Target, a DUF3775 domain-containing protein from Alphaproteobacteria: MAVAESGTVDALGIDPDTGDVMMVIVDDLDWSDPMAHINALQAKIGAYLGFMNTGQLDEAMPEGAGRKRRIAIFQQYEPPGPMMQILDGLGEQLEAFDVAFGYGPLPEGYEQPA

Starting design, a 64-residue minibinder: QRNYLSDIMSEKTLRLAAEFLRLVKNGDDTSSIVKETNFKIVKIRPLDEEIKEEIKREFGLFFN

Predicted complex (target, then binder):
């Protein structure tokens, strides 16, 4: 379970175009329970920030030391508009602390690229 | 304000990340993606409660 497993970085890597660190959340939850869904995302984002701030990120990915950090949410289900507003607010707070943030659907064709 | 993936990832990087996640889900070999990106799955060591509270306070996770 990806987003519900807050103790795991679902993908940690280097963006080959910028050299910046990417921390990915796989969000496989639908929006039938929006409060629980937002709580799960916030817990996982918090865990990623702790991973970053305690030096675990640099330990796991030394080539990313000193690089910009980015949190990316790959969504299986599109959030309703009110939930997008909440996510955008979190993004503003993260950017103020120099952590870039973005969310969006998994690209179509990730199984079979066109 | 917009927080789309395309604002923080190039189209190429987005495709590489999606492919990595697909290969992991299927249990397939990820070595070609790892070579370009060093993508990996990492377990987070437990965080002290003081650190968790600092994160909540500093990053606005106080959505009480």
């Amino acid at each position: 379970m990806a987003v519900a497993e807050s103790g795991t970085v679902d993908a940690l890597g280097i963006d080959p175009d910028t050299g910046d660190v990417m921390m990915v959340i796989v969000d496989d939850l639908d929006w039938s329970d929006p409060m629980a869904h937002i709580n799960a995302l916030q817990a996982k984002i918090g865990a990623y920030l702790g991973f970053m701030n305690t030096g675990q990120l640099d330990e796991a990915m030394p080539e990313g030391a000193g690089r910009k950090r980015r949190i990316a949410i790959f969504q299986q289900y599109e959030p309703p508009g009110p939930m997008m507003q909440i996510l955008d607010g979190l993004g503003e707070q993260l950017e103020a602390f120099d952590v870039a943030f973005g969310y969006g659907p998994l690209p179509e064709g990730y199984e079979q690229p066109a | 304000q917009r927080n789309y993936l395309s604002d923080i990832m190039s189209e190429k990087t987005l495709r590489l990340a999606a492919e990595f996640l697909r290969l992991v889900k299927n249990g397939d070999d990820t070595s070609s993606i790892v070579k370009e990106t060093n993508f990996k799955i990492v377990k987070i060591r437990p965080l002290d409660e003081e650190i968790k509270e600092e994160i909540k306070r500093e990053f606005g996770l106080f959505f009480n």

The binder's N-terminal loop and first helix cover the target surface around A72, F74 and Y103. Its strand and flanking loops form backbone hydrogen bonds along target G7 to I14, and its second helix meets target L49, L94 and F97. All structures and effects described here come from computational prediction, not measurement.

Round 1 tests E58->N in the starting design, the initial reference. Binder E58, in the second helix, rests against target F97. After the mutation, the design is predicted to bind about as before. Asparagine keeps the contact, suggesting that the negative charge is dispensable, and the reference is unchanged.

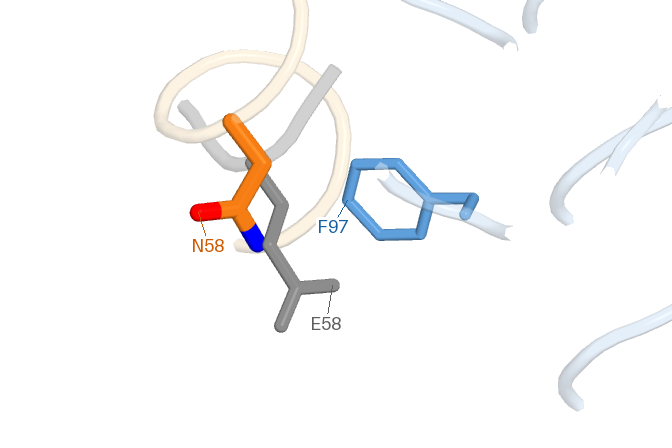
E58->N beside target F97, with the old side chain in gray, the new one in orange and the target in blue. Here and below, any dashes link polar atoms that lie close in one sampled model; only those that persist from model to model count as bonds in the text.

Round 2 tests I41->T in the strand, where isoleucine only grazes target T8, V9 and D10. With threonine installed, the design is predicted to be a superior binder and becomes the reference. T41 lies against target D10 and hydrogen bonds to its backbone, so a small hydroxyl side chain probably suits this polar strand edge. Binder Q1 and R2 also gain hydrogen bonds to target Y103 and D88, respectively.

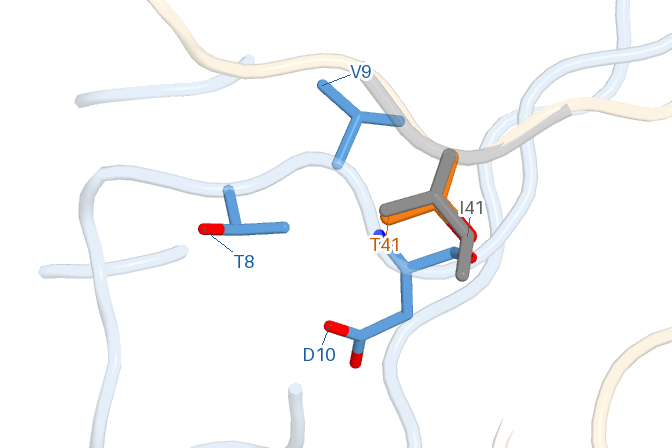
I41->T with target T8, V9 and D10.

Round 3 tests F59->Y + L61->V. Binder F59, in the second helix, touches target I45, L49, Q93, L94 and F97, while L61 in the following loop meets target Q42 and I45. Per the model, the pair probably impairs recognition of the target, and it is dropped. Y59 hydrogen bonds to target N53 but leaves I45, Q93 and L94. V61 touches target Q93 and bonds to Q42 through its backbone. Altered hydrophobic packing may be responsible, but neither mutation is isolated.

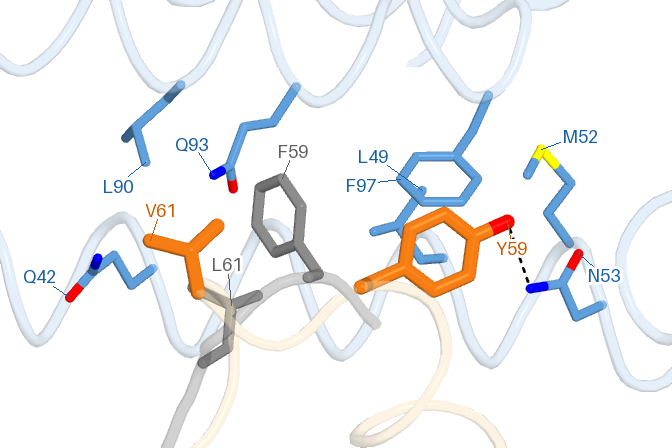
F59->Y + L61->V with target Q42, L49, N53, Q93 and F97.

Round 4 tests L5->M + N64->D. Binder loop residue L5 lies over target A72, F74 and G102 to G104, and the binder's terminal N64 brushes target N39 and A43. This variant's predicted binding is weaker than that of the reference, which stands. M5 keeps most of the patch and adds target I73, while D64 has no lasting contact. Either methionine's flexibility or the added charge could be the cost.

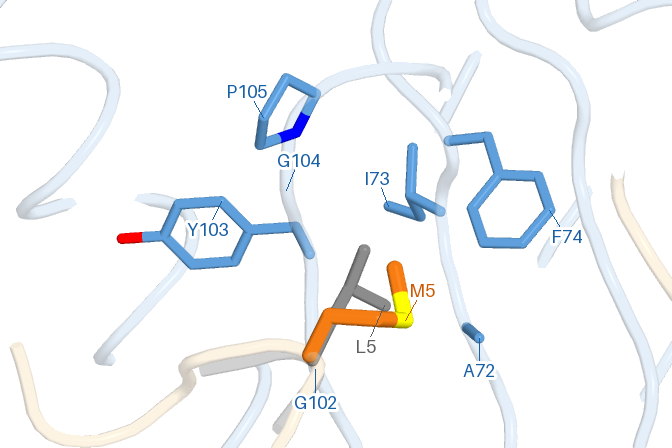
L5->M with target A72 to F74 and G102 to P105.

Round 5 tests Q1->M at the binder's N-terminus, where glutamine touches target Y103 and hydrogen bonds to its backbone. After this mutation, the design is expected to bind far more loosely, so Q1 stays. Binder M1 only skims target D88, and binder R2 and N3 lose backbone hydrogen bonds to that residue. The terminal segment may be displaced, although these contacts hardly explain so large a drop.

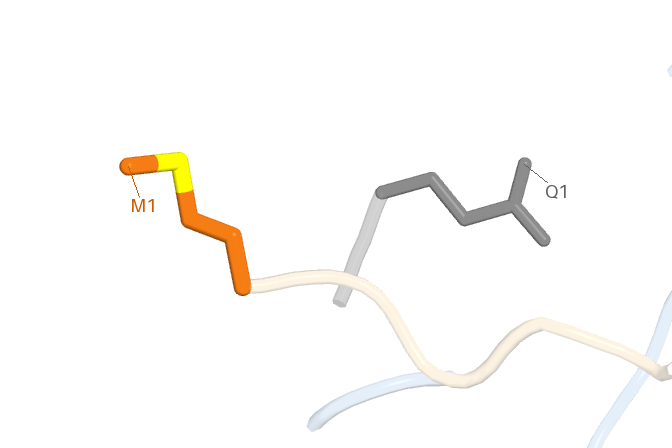
Q1->M, with the old binder laid onto the new pose and no target residue near enough to draw.

Round 6 tests D28->E + N38->K, both in loops. Binder D28 has no stable target partner, while N38 touches target M61 and hydrogen bonds to E63. With both installed, the design is expected to bind better and becomes the reference. E28 reaches target A114, and K38 lies against target M61 and E63. Glutamate's longer reach or lysine's charge near an acidic residue may help, but their effects are not separated.

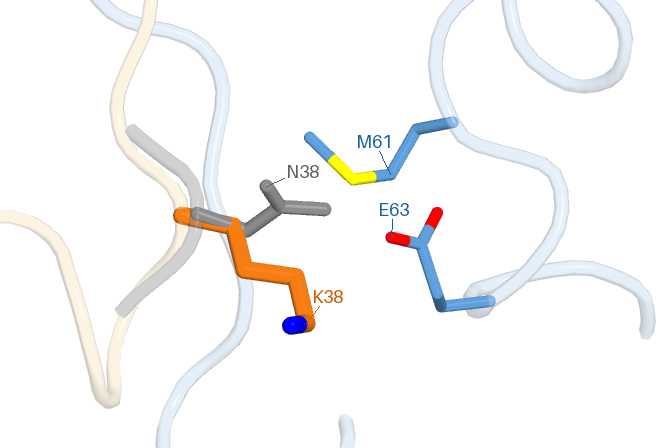
N38->K with target M61 and E63.

Round 7 tests F59->Y + F62->K. Binder F59 sits among target L49, Q93, L94 and F97, and F62 in the C-terminal tail touches target Q42. Per the model, the pair probably enhances recognition, and it is carried forward. Y59 hydrogen bonds to target N53 while retaining L49, L94 and F97. The backbone of K62 bonds to target Q42, and binder F63 settles against target Q42 and A43. The contrast with round 3 suggests that the accompanying tail mutation matters, so tyrosine alone cannot take the credit.

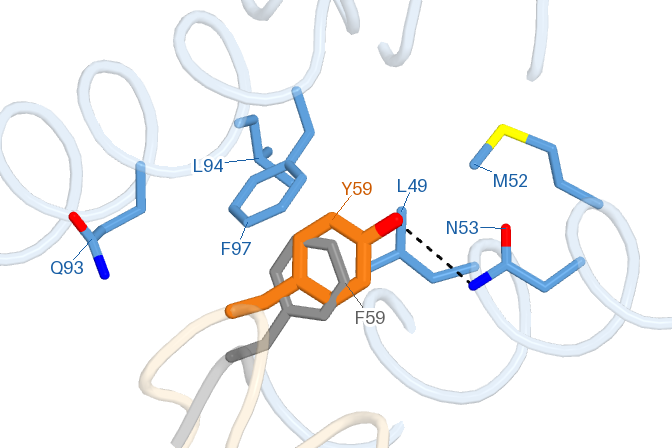
F59->Y with target L49, N53, Q93, L94 and F97.

Round 8 tests E58->R, replacing the glutamate beside target F97. The variant's computed binding is on par with that of the reference, which is kept. Arginine touches the same ring, consistent with a contact that depends little on charge.

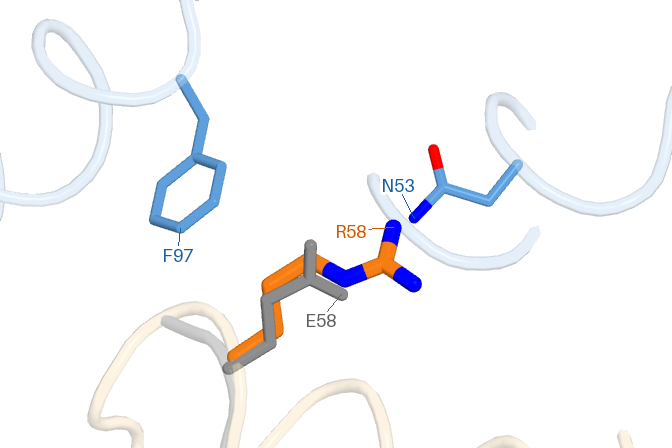
E58->R with target N53 and F97.

Round 9 tests T41->K + K62->P. Binder T41 hydrogen bonds to the backbone of target D10, and the K62 backbone bonds to target Q42. After these mutations, the design is predicted to bind more loosely, and neither is retained. K41 touches target T8 and P62 touches target Q42, but both hydrogen bonds vanish, along with contacts from binder F63 and N64. Removing the hydroxyl and constraining the tail with proline are both plausible causes.

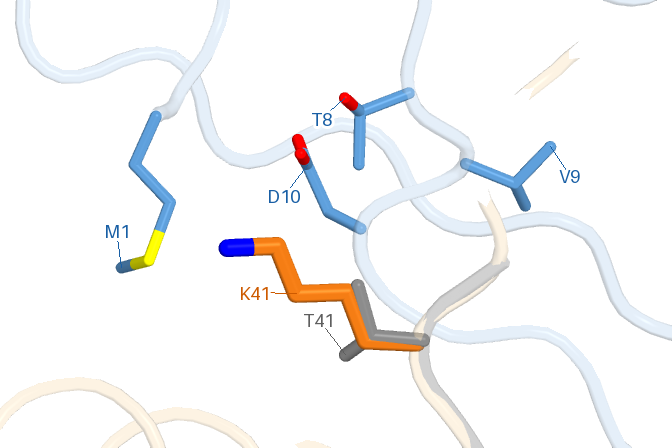
T41->K with target M1, T8, V9 and D10.

Round 10 tests F39->Y just before the strand, where phenylalanine covers target A11, L12 and G13. With tyrosine installed, the design is predicted to be an inferior binder and is set aside. The ring keeps the same partners, while binder E36 loses target P16. The hydroxyl may fit poorly on this nonpolar patch, but the contacts give no clear explanation.

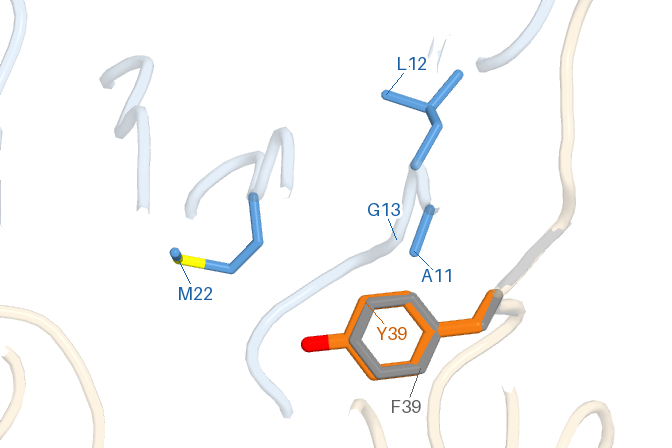
F39->Y with target A11, L12, G13 and M22.

Round 11 tests A17->I + T37->Y. Binder A17, in the first helix, touches target F74, and loop residue T37 pairs its backbone with that of target I14. Per the model, the combination probably impairs recognition, so the reference holds. I17 adds target V24, while Y37 meets target P16 and loses the backbone pairing. Binder L21 also leaves target D10 and A11, suggesting that added bulk at one or both positions disturbs the fit.

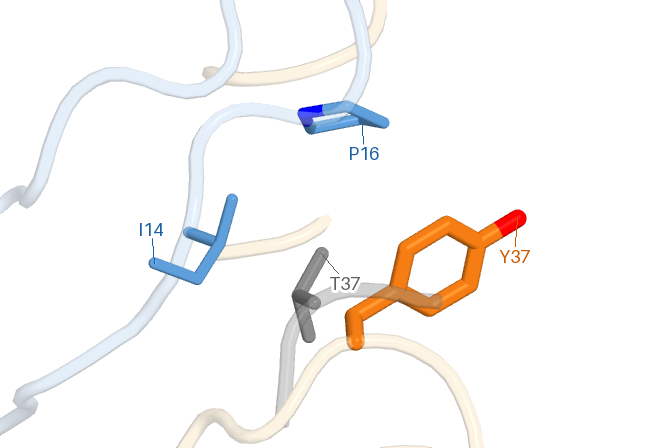
T37->Y with target I14 and P16.

Round 12 tests F20->L + E58->L. Binder F20, in the first helix, contacts target A11, and E58 contacts target F97. This variant's predicted binding is far weaker than that of the reference, and it is discarded. L58 still meets target F97, but L20 scarcely reaches target A11, and binder T37 loses its backbone pairing. The earlier tolerance at position 58 makes the lost ring a plausible cause, though F20->L is not tested alone.

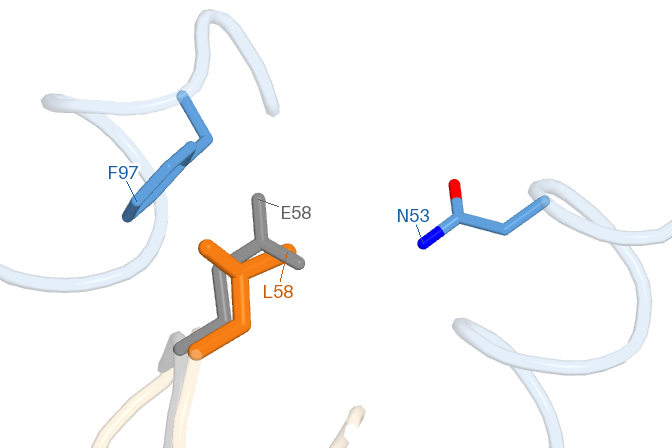
E58->L with target N53 and F97.

Round 13 tests L5->M + I55->L. Binder L5 covers target A72, F74, Y103 and G104, and I55 in the second helix touches target L49. After both mutations, the design is predicted to bind far more loosely, and the reference stays. M5 again adds target I73. L55 shifts to target F97, and binder Y59 loses target L49 and N53. The second helix may be unsettled, but M5, shared with round 4, could also contribute.

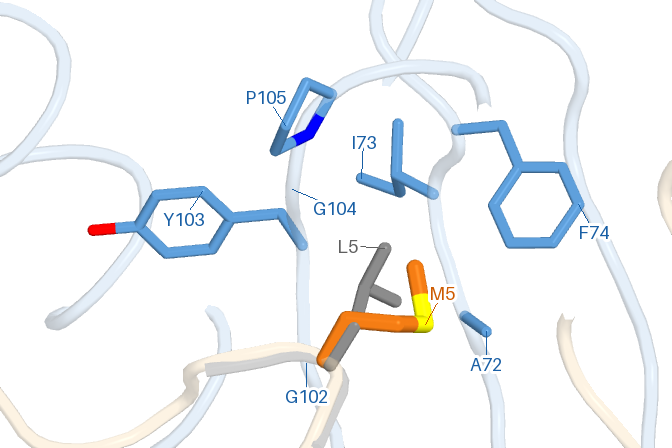
L5->M against target A72, I73, F74, Y103 and G104.

Round 14 tests I8->V in the N-terminal loop, where isoleucine touches target A72, F101 and G102. With valine installed, the design is expected to be a roughly equivalent binder and is not adopted. V8 keeps target F101 and trades the others for contact and a backbone hydrogen bond with target R70, which may offset its smaller size.

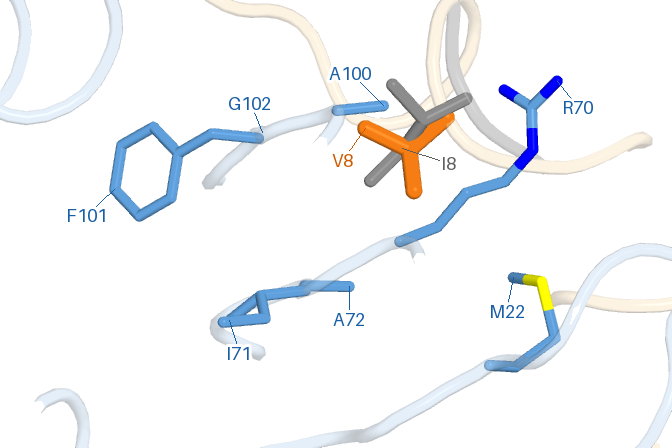
I8->V with target R70, A72, F101 and G102.

Round 15 tests N3->G + K40->I. Binder loop residue N3 hydrogen bonds to target D88 and Y103 and touches F101. Strand residue K40 bonds to the backbones of target L12 and A60 and touches M61. Per the model, the pair probably impairs recognition, and it is dropped. G3 holds no persistent contact, while I40 keeps target L12 and M61 but loses the A60 bond. Either loss of polar anchoring could explain the result.

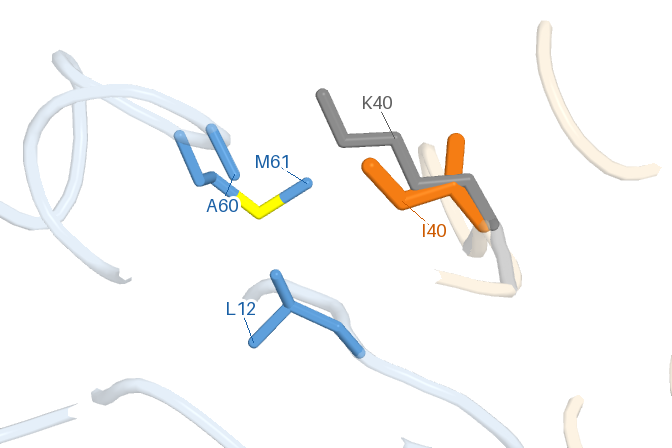
K40->I with target L12, A60 and M61.

Round 16 tests K43->N in the strand, where lysine lightly brushes target G7, T8 and Q56. The variant's modelled binding is on par with that of the reference, which is retained. Asparagine only skims the same residues and target F51, so this side chain probably contributes little.

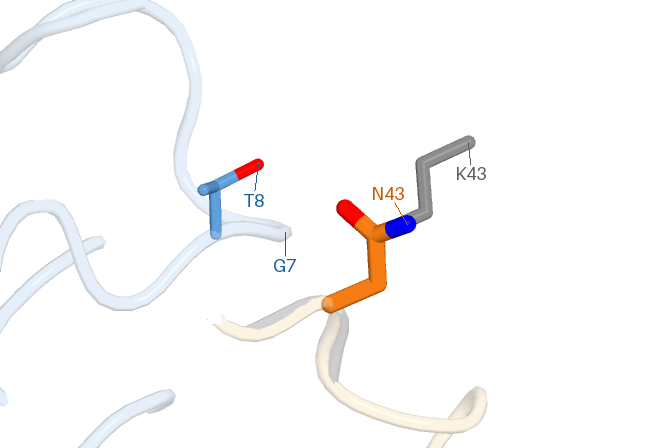
K43->N with target G7 and T8.

The best design comes from round 7 and carries D28->E + N38->K + I41->T + F59->Y + F62->K. It is predicted to bind far better than the starting design, with a confidently modelled interface.

Final sequence: QRNYLSDIMSEKTLRLAAEFLRLVKNGEDTSSIVKETKFKTVKIRPLDEEIKEEIKREYGLKFN

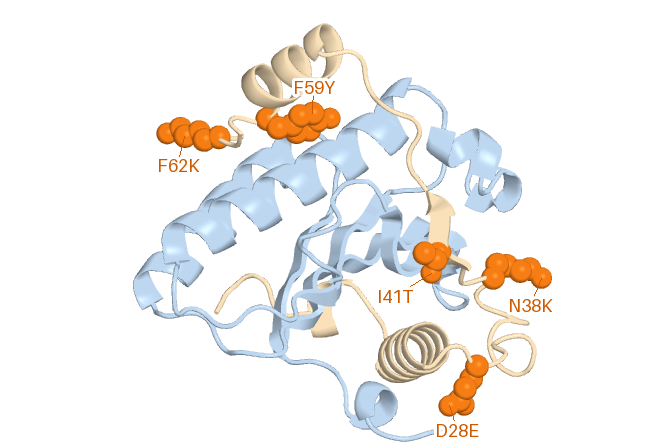
The final complex, with the target in pale blue, the binder in pale orange and side chains that differ from the start as orange spheres.

Against this target, the predictions favor backbone pairing along target G7 to I14, supported by phenylalanine at binder position 39, hydrogen-bonding side chains at 40 and 41, and aliphatic ones at 42 and 44. Threonine at 41 is the only gain isolated by a single mutation. Hydrophobic binder residues L5, A17, F20 and L21 cover the surface around target F74 and A11, with polar Q1 and N3 retained at the binder's N-terminus. In the second helix, binder I55 and Y59 meet target L49. Binder Y59 is favored together with K62, as is K38 with E28.

Binder positions 8, 43 and 58 tolerate the single substitutions tried. The predictions disfavor methionine at 1 and tyrosine at 39. On the evidence of paired mutations only, they also disfavor methionine at 5, added bulk at 17 and 37, a smaller side chain at 20, leucine at 55, valine at 61, proline at 62, and loss of the hydrogen-bonding groups at 3 and 40.